A glutamate in the loop between two helices marks the center of this site: it is an acid that an arginine on the starting binder already meets with a modelled salt bridge. The target is a DUF7674 family protein from Actinomycetospora, and the binder is a 73-residue minibinder.

Target sequence: MGSNDDVPINEDDGRRVAEAIAATSSVAGELVRDHEAEHGEILPTLLLDEIGQWFVDTLGRDANACRAVDAVSELYETGDDDIQTIVVTGFLEAMPHVGHTGREVVDQLSGALRAELRGMENRTPN

Starting binder sequence: PTARQLYNAVKQYAKKITDLEEQIETGAVPRDGAGQRQLDRLLDEFSRATRAFVERFEKDVATGSSAPREIFA

Co-folded model of the target and the binder:
């Protein structure tokens, strides 16, 4: 009987996230390499925050950012609780609030990600 | 990585943790289950970012670099 209570949350999940993103394009690969060089390791929540900001900053019009977001959707749909947590705390938290610049990119999210975001917002009083 | 870059990551995690704690307090994120998982993830990544920063900061101090002063100025 394997207890996972003492297993660190981290390195396998971070590498999985980074590899999924990097596989989408050479631009995404460069972003992952720059992230790892800047931080000395993969910090997956921060990496997905950066992907989310890239998607928002390009208004969902950059094909490479869109492909990276598709990989985020796949991670969320097929991932375990740890992977889904990384997507929520990193990528979804980077999405603009209702009424803020760039909010329209939310309409491009997969049904699963958009539903999760809307659930988060329905629970938030602000 | 420079000490400034590493410190910026530490600050970003501190903000994410503070924001999550507010979401849990207001009920936007359930304290059990999802809230605990999110907090555990952020605290682990915060700890790693902090360790990397402290190691580089101490190296810069030992070598007389100006980077420590610039971070806090």
């Amino acid at each position: 009987m394997g207890s996972n209570d003492d297993v660190p949350i981290n390195e396998d999940d971070g590498r999985r996230v980074a590899e999924a993103i990097a596989a989408t394009s050479s631009v995404a690969g460069e972003l992952v390499r720059d992230h790892e060089a800047e931080h000395g390791e993969i910090l997956p929540t921060l990496l997905l925050d950066e992907i989310g900001q890239w998607f928002v900053d390009t208004l969902g019009r950059d094909a490479n950012a869109c492909r990276a977001v598709d990989a985020v959707s796949e991670l969320y749909e097929t991932g375990d609780d740890d992977i889904q947590t990384i997507v929520v705390t990193g990528f979804l938290e980077a999405m603009p609030h209702v009424g803020h610049t760039g909010r329209e990119v939310v309409d491009q999210l997969s049904g699963a990600l958009r539903a999760e975001l809307r659930g988060m917002e329905n629970r938030t009083p602000n | 990585p420079t000490a400034r870059q590493l410190y910026n990551a530490v600050k970003q995690y501190a903000k994410k943790i503070t924001d999550l704690e507010e979401q849990i307090e207001t009920g936007a994120v359930p304290r059990d289950g999802a809230g605990q998982r999110q907090l555990d993830r952020l605290l682990d990544e915060f700890s790693r970012a902090t360790r990397a920063f402290v190691e580089r900061f101490e190296k810069d101090v030992a070598t007389g670099s100006s980077a420590p002063r610039e971070i806090f100025a």

That glutamate is the target's Glu41, and its partner is Arg48 on the binder's second helix. Around it the target offers His39, Leu43 and Leu46 as less polar surface, Thr45, Thr85 and Thr89 as polar contacts, and Asp49, Asp81 and Glu93 as further acids. The binder's first helix brings Leu6, Tyr13 and Lys16 to this surface, and its second brings Arg37, Gln38, Arg41, Glu45 and Arg48. None of what follows has been tested at the bench; structures and effects alike are computed predictions.

The first candidate carries valine in place of Leu42 and glutamate in place of Asp44, both on the binder's second helix. Leu42 lightly touches the target's Thr45 and Thr89, and Asp44 grazes its Ile9. The double variant is predicted to bind much less strongly, so the working design stays as it is. Val42 keeps only a slight touch on Thr89, Glu44 finds no lasting partner, and the binder shifts, with Arg37 losing Asp81. Valine's smaller side chain may contribute, but the two replacements cannot be separated.

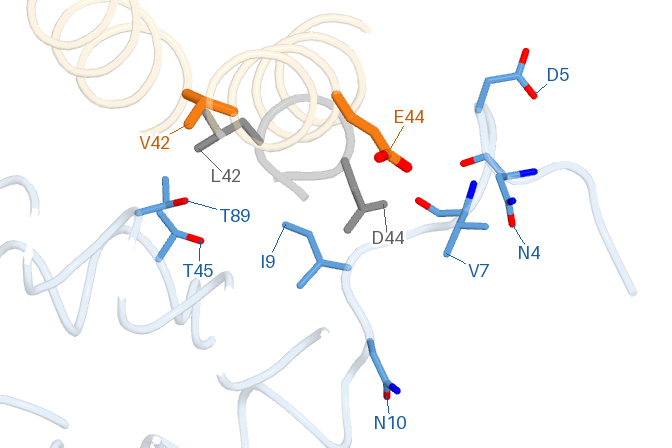
Valine in place of Leu42 and glutamate in place of Asp44, near the target's Ile9, Thr45 and Thr89, with the old side chains gray, the new ones orange and the target's residues blue. Only one of the repeated predictions is pictured each time, with dashes for its possible hydrogen bonds; a bond that most other predictions lack is treated as absent in the text.

The next candidate has glutamine in place of Asp44 alone, at the same spot beside the target's Ile9. Effect on affinity, glutamine in place of Asp44: strongly detrimental, by prediction. The working design is kept. Gln44 makes no steady contact, and the binder's Glu45 no longer packs against the target's Thr45, although Pro1 and Lys16 gain contacts elsewhere. These modest changes do not explain so large a loss.

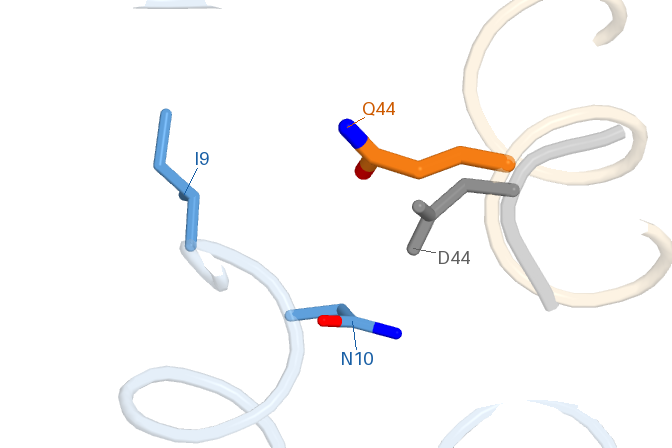
Glutamine in place of the binder's Asp44, near the target's Ile9 and Asn10.

It is aspartate in place of Glu45 whose consequences come next. Glu45, on the second helix, packs on the target's Pro44 and Thr45 and hydrogen-bonds to both the backbone and the side chain of Thr45. Binding is predicted to worsen sharply, and the replacement is not carried forward. The model finds no trustworthy placement for this variant. Aspartate keeps the charge but is shorter, so it may fail to reach Thr45.

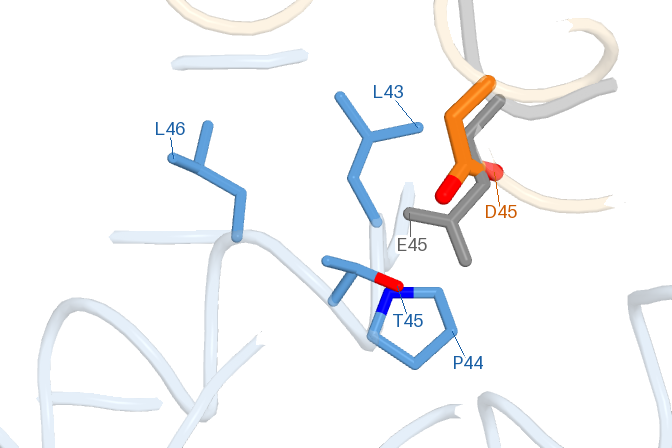
Aspartate in place of the binder's Glu45, laid onto the earlier design's pose, near the target's Pro44 and Thr45.

Another candidate pairs leucine in place of Asp40, which has no steady target contact, with glutamine in place of Ala52, which lightly touches the target's His39. Annotation for the binder: the pair is predicted to make it bind the target much worse, and the working design stands. Gln52 does hydrogen-bond to and pack on the target's Glu41, but Glu45 loses its packing on Thr45. The contacts leave the size of the loss unexplained.

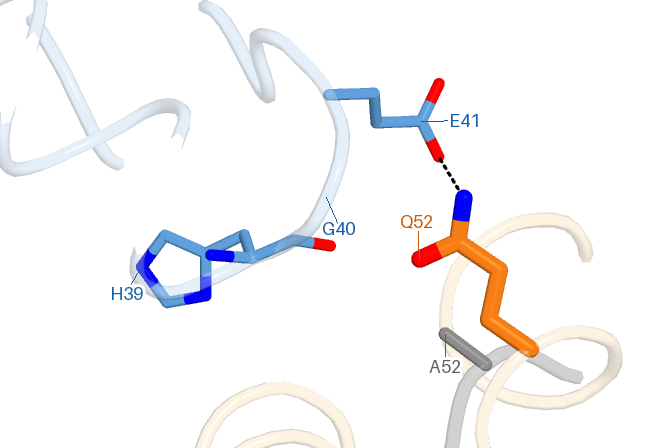
Glutamine in place of the binder's Ala52, near the target's His39, Gly40 and Glu41.

Aspartate in place of Gly27 and lysine in place of Arg48 are tried together. Gly27, in the loop between the helices, lightly touches the target's Arg123; Arg48 packs on Glu41 and forms a salt bridge with it. If the binder undergoes both replacements, its complex with the target is expected to form far less readily, and neither is kept. No reliable pose emerges. Lysine retains the positive charge, so loss of charge at position 48 cannot be the explanation, and the cause stays open.

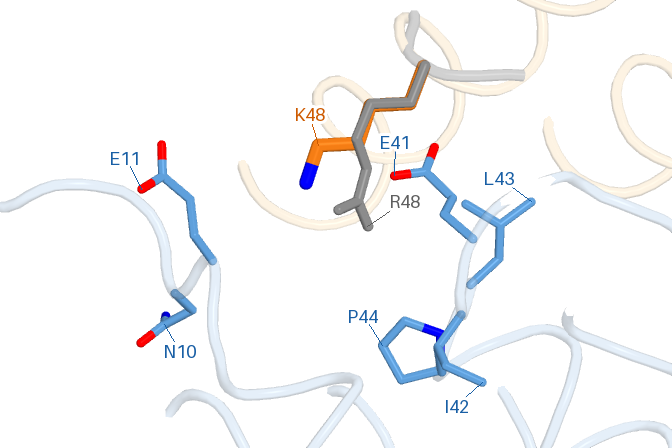
Lysine in place of the binder's Arg48, near the target's Glu41, Ile42 and Leu43.

Next come aspartate in place of Ala28 and glutamate in place of Asp40. Ala28, in the loop, packs on the target's Thr124, and its backbone hydrogen-bonds to Arg123; Asp40 touches nothing steadily. Following these replacements, the binder–target complex shows impaired binding in the prediction, and the working design is unchanged. Asp28 still packs on Thr124, but the hydrogen bond to Arg123 is gone, which may account for part of the loss.

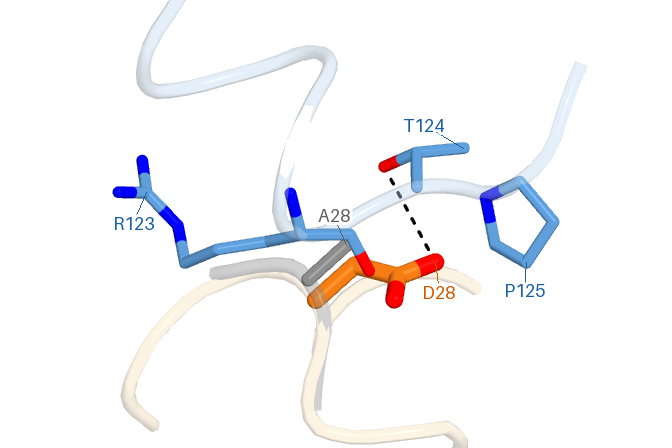
Aspartate in place of the binder's Ala28, near the target's Arg123, Thr124 and Pro125.

Two arginines of the second helix change in the next candidate: aspartate in place of Arg37, which packs on the target's Asp81, and histidine in place of Arg41, which forms a salt bridge with Asp13 and packs on Thr85 and Ile86. The double variant is predicted to bind far less strongly, and the working design is retained. The modelled complex has no dependable geometry. An acid at position 37 would bring like charge towards Asp81, a plausible though unisolated cause.

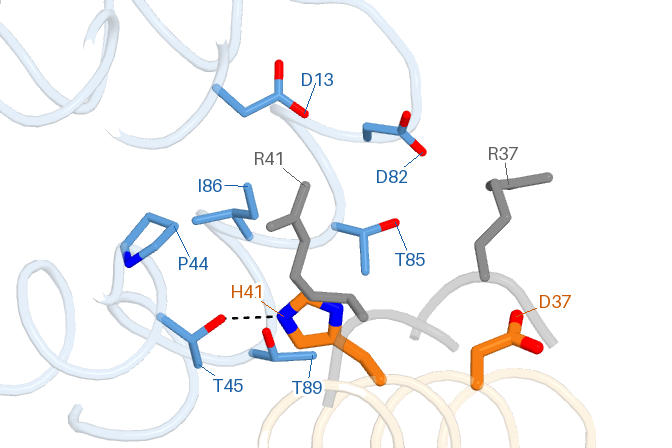
Aspartate in place of the binder's Arg37 and histidine in place of its Arg41, near the target's Asp13, Thr85 and Ile86.

Histidine in place of Pro1, which packs on the target's Glu38, is combined with tryptophan in place of Gly27, which lightly touches Arg123. Effect on affinity, both replacements together: detrimental, by prediction, so neither is carried forward. His1 packs on Ala37 and Glu38, and Lys16 gains a salt bridge with Glu93, yet Trp27 finds no steady contact and Gln38 loses Thr89. A large aromatic side chain without a partner may be a cost here.

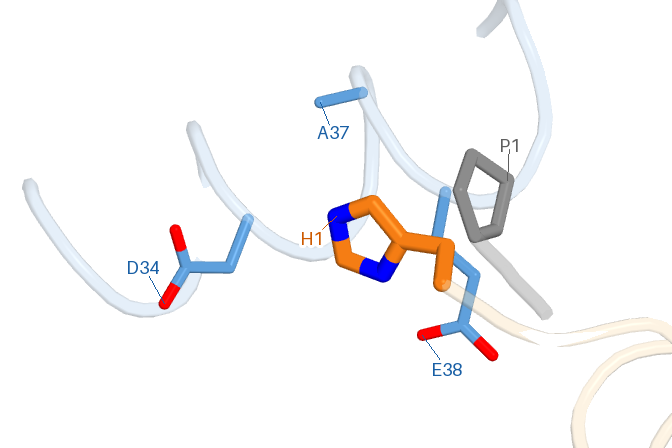
Histidine in place of the binder's Pro1, with the old binder laid onto the new pose, near the target's Ala37 and Glu38.

It is lysine in place of Gln23, together with glutamine in place of Arg41, that is examined now. Gln23, on the first helix, lightly touches the target's Glu93; Arg41 has its salt bridge with Asp13 and its packing on Thr85 and Ile86. Binding is predicted to improve, and this pair becomes part of the new working design. Lys23 forms a salt bridge with Glu93, while Gln41 keeps Thr85 and Ile86 but gives up Asp13. The new pairing of opposite charges may help, though the contributions are not separated.

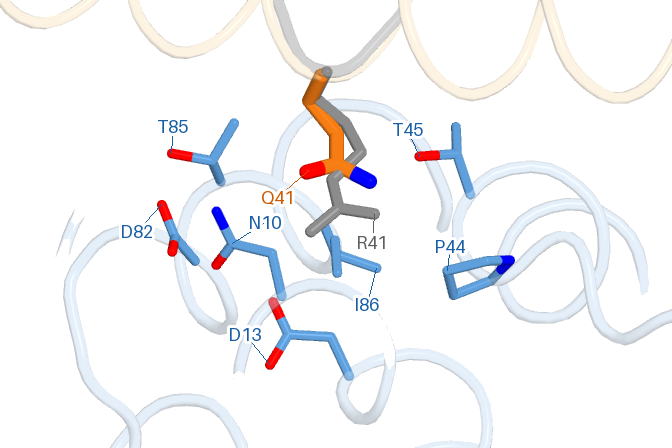
Glutamine in place of the binder's Arg41, near the target's Asp13, Thr85 and Ile86.

On this design, arginine in place of Gln5 is joined by tyrosine in place of Arg48. Gln5 packs on the target's Glu38 and Arg48 on Glu41. Annotation for the binder: the pair is predicted to make it bind the target about as well as before, and the working design is not replaced. Arg5 still packs on Glu38, and Tyr48 packs on both Glu41 and Leu43. Tyrosine's broad aromatic ring may make up for the lost charge.

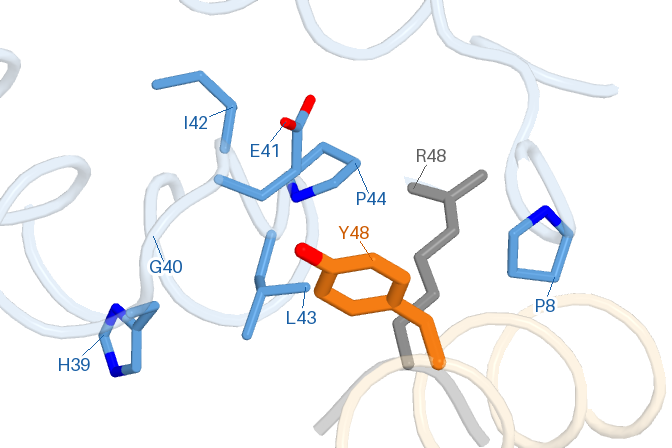
Tyrosine in place of the binder's Arg48, near the target's Glu41 and Leu43.

Glutamate in place of Arg37, the residue facing the target's Asp81, is tried with arginine in place of Ala52, which lightly touches His39. If the binder undergoes both, its complex with the target is expected to form far less readily, and the working design remains. Again the model cannot settle the binder on the site. As with aspartate at position 37, like charges near Asp81 may be to blame, but Arg52 could also contribute.

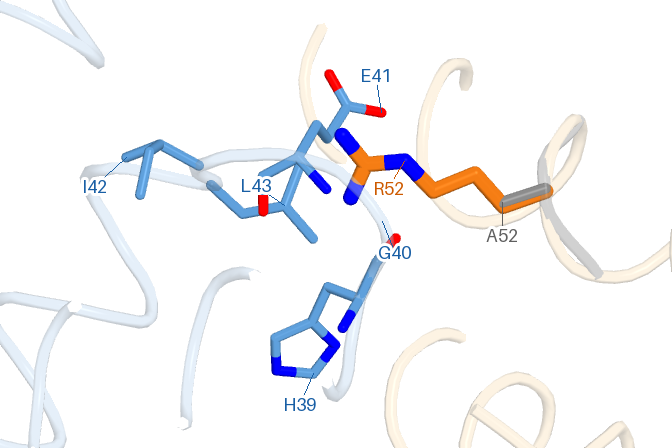
Arginine in place of the binder's Ala52, laid onto the earlier design's pose, near the target's His39, Gly40 and Glu41.

The next candidate has leucine in place of Ala3 and serine in place of Asn8, two first-helix residues without steady target contacts. Following these replacements, the complex shows impaired binding in the prediction, and neither is kept. The new side chains also touch nothing, but Leu6 no longer packs on the target's His39, nor Gln12 on Leu46. The effect therefore looks indirect, and its origin is unclear.

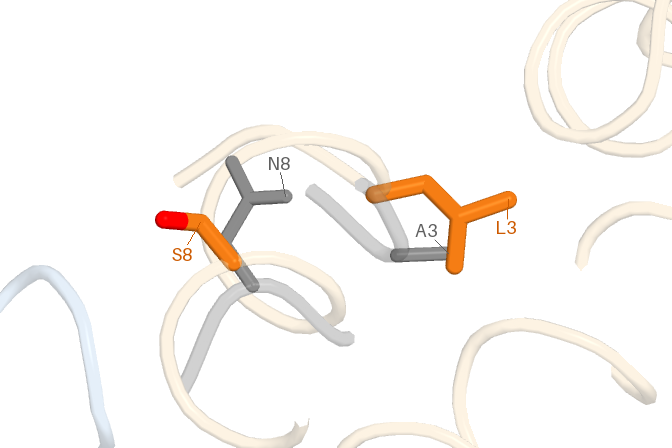
Leucine in place of the binder's Ala3 and serine in place of its Asn8, with no target residue close enough to be drawn.

Glutamate in place of Leu6, which packs on the target's His39, accompanies leucine in place of Ala28, which packs on Thr124 and hydrogen-bonds through its backbone to Arg123. The double variant is predicted to bind less strongly, so the working design holds its place. Glu6 still packs on His39, whereas Leu28 moves to Pro125 and the hydrogen bond to Arg123 disappears. That loss, also seen with aspartate at position 28, may matter.

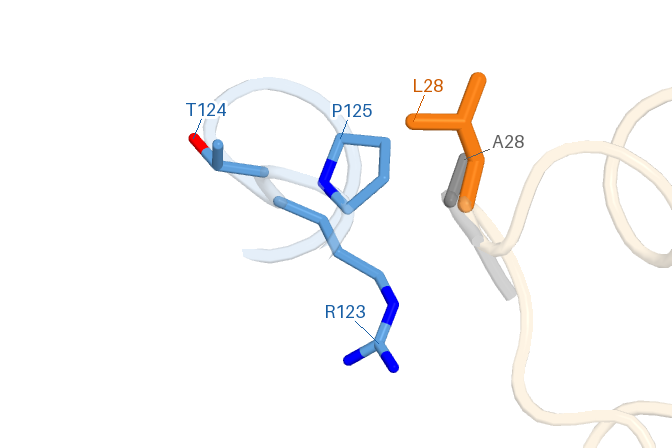
Leucine in place of the binder's Ala28, near the target's Arg123, Thr124 and Pro125.

Asparagine in place of Lys16 and leucine in place of Gln41 follow. Lys16 packs on the target's Thr45 and forms a salt bridge with Asp49; Gln41 packs on Thr85 and Ile86. Effect on affinity, both replacements together: strongly detrimental, by prediction, and the working design is unaltered. No pose can be trusted. Uncharged asparagine cannot form the salt bridge with Asp49, which is a likely contributor.

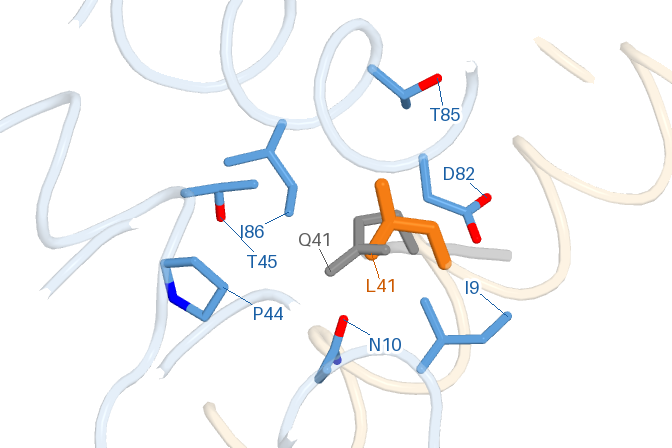
Leucine in place of the binder's Gln41, near the target's Pro44, Thr85 and Ile86.

It is glycine in place of Gln5 alone that is considered next, at the first-helix position that packs on the target's Glu38. Binding is predicted to improve, and the glycine enters the working design. Gly5 itself only brushes Glu38 and His39, but Pro1 now packs on Gly40, and the backbones of the binder's Thr2 and the target's Glu38 hydrogen-bond. The small residue probably lets the binder's first residues sit closer.

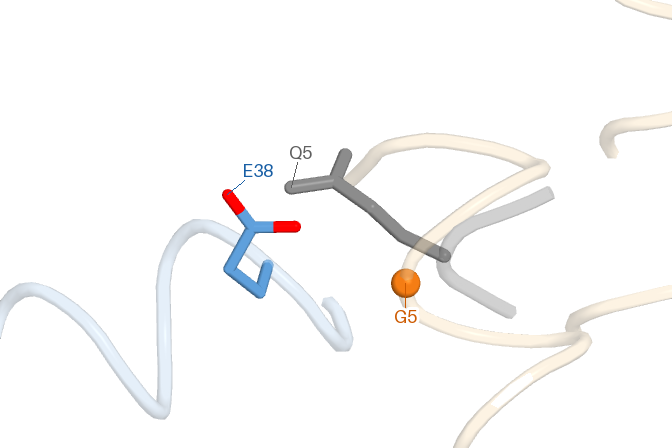
Glycine in place of the binder's Gln5, near the target's Glu38.

Lysine in place of Ala9, which lightly touches the target's His39, Leu43 and Leu46, is paired with aspartate in place of Glu45, the residue hydrogen-bonded to Thr45. Annotation for the binder: the pair is predicted to make it bind the target worse, and neither is carried forward. In a different pose, Lys9 packs on Thr45 and Thr89, hydrogen-bonds to the backbone of Thr89 and forms a salt bridge with Glu93, while Asp45 holds nothing. The new contacts apparently do not repay the loss of Glu45's.

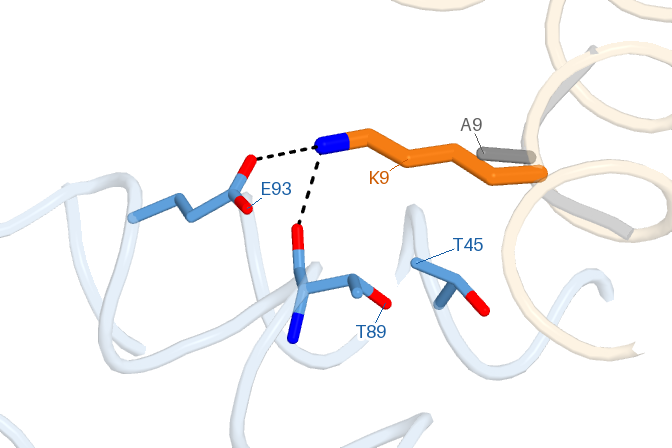
Lysine in place of the binder's Ala9, with the old binder laid onto the new pose, near the target's Thr45, Thr89 and Glu93.

Glutamate in place of Lys15, which has no steady target contact, is combined with arginine in place of Gln38, which packs on the target's Thr85 and Thr89. If the binder undergoes both, its complex with the target is expected to form more readily, and the pair joins the working design. Arg38 packs on Thr85 and Val88, hydrogen-bonds to Thr89 and forms a salt bridge with Glu93. Its positive charge suits that acid; Glu15 still touches nothing, and its share is unknown.

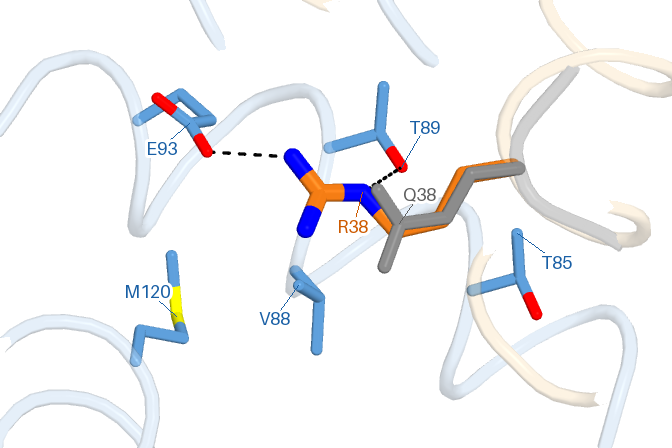
Arginine in place of the binder's Gln38, near the target's Thr85, Val88, Thr89 and Glu93.

Valine in place of Glu45 alters the Thr45 contact again, this time alone. Following this replacement, the complex shows severely impaired binding in the prediction, and the working design keeps its glutamate. The pose changes and Val45 packs on Glu93 instead. Valine cannot make the side-chain hydrogen bonds to Thr45, a probable reason for the loss.

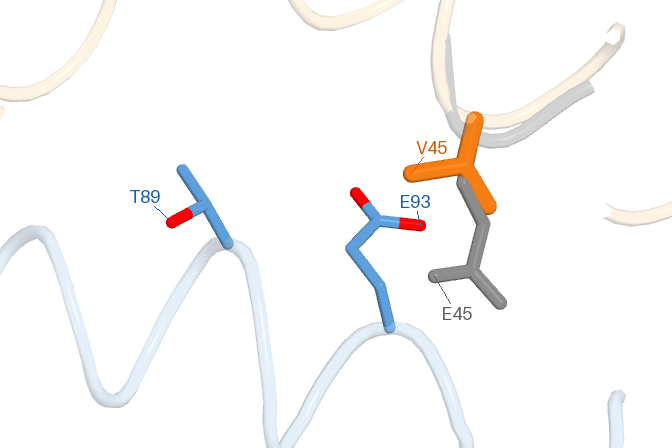
Valine in place of the binder's Glu45, with the old binder laid onto the new pose, near the target's Thr89 and Glu93.

Leucine in place of Glu45 is accompanied by glutamine in place of Pro30, a loop residue that lightly touches the target's Arg123. The double variant is predicted to bind far less strongly, and the working design is left as it was. Gln30 has no steady contact, and in another altered pose Leu45 packs on Glu93. Leucine, like valine, cannot supply the hydrogen bonds to Thr45, which may explain much of the loss.

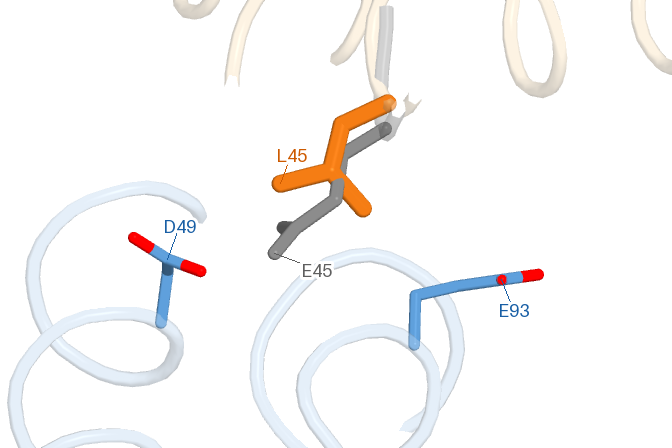
Leucine in place of the binder's Glu45, with the old binder laid onto the new pose, near the target's Asp49 and Glu93.

The best design overall therefore carries glycine at position 5, glutamate at 15, lysine at 23, arginine at 38 and glutamine at 41, and it is predicted to bind far better than the starting binder.

Final binder sequence: PTARGLYNAVKQYAEKITDLEEKIETGAVPRDGAGQRRLDQLLDEFSRATRAFVERFEKDVATGSSAPREIFA

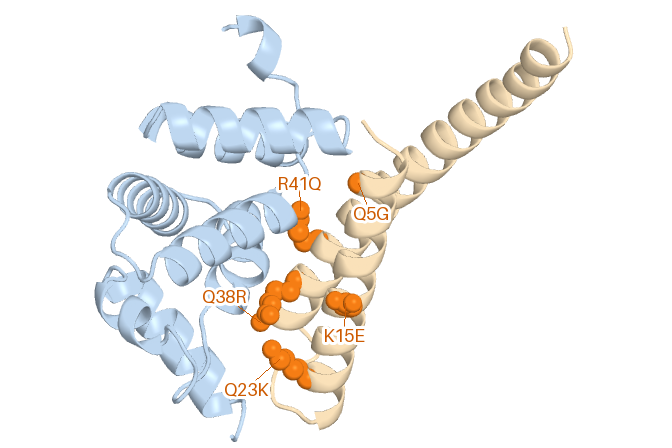
The whole final complex, with the target pale blue, the binder pale orange and the side chains that differ from the start shown as orange spheres.

What the predictions favor is a binder that answers this acidic, threonine-rich surface with well-placed partners. The clearest requirement is glutamate at binder position 45, hydrogen-bonded to the target's Thr45: valine or aspartate alone is predicted to be strongly unfavorable there, and leucine fares no better in company. Positive side chains suit the target's acids, with Lys16 at Asp49 and Lys23 and Arg38 at Glu93, although each of these positions was changed only alongside another. Arg48 serves Glu41 well, but a large aromatic may do as well. Acids at position 37, near Asp81, are best avoided, as both candidates carrying one are predicted to bind far worse, each with a second change present.

Near the binder's start, a small glycine at position 5 is favored on its own evidence, and in the model it goes with Pro1 and Thr2 engaging Gly40 and Glu38. Leu6, Gln12 and Tyr13 cover His39, Leu43 and Leu46, and Leu42 lies against Thr89; less polar or neutral side chains look suitable there, but the evidence is thin. Position 28 seems to prefer the small alanine, and Asp44 is best left alone even though its contacts do not show why. Finally, a new contact is no guarantee of a gain: Gln52 and Lys9 both add bonds in candidates that are predicted to bind worse.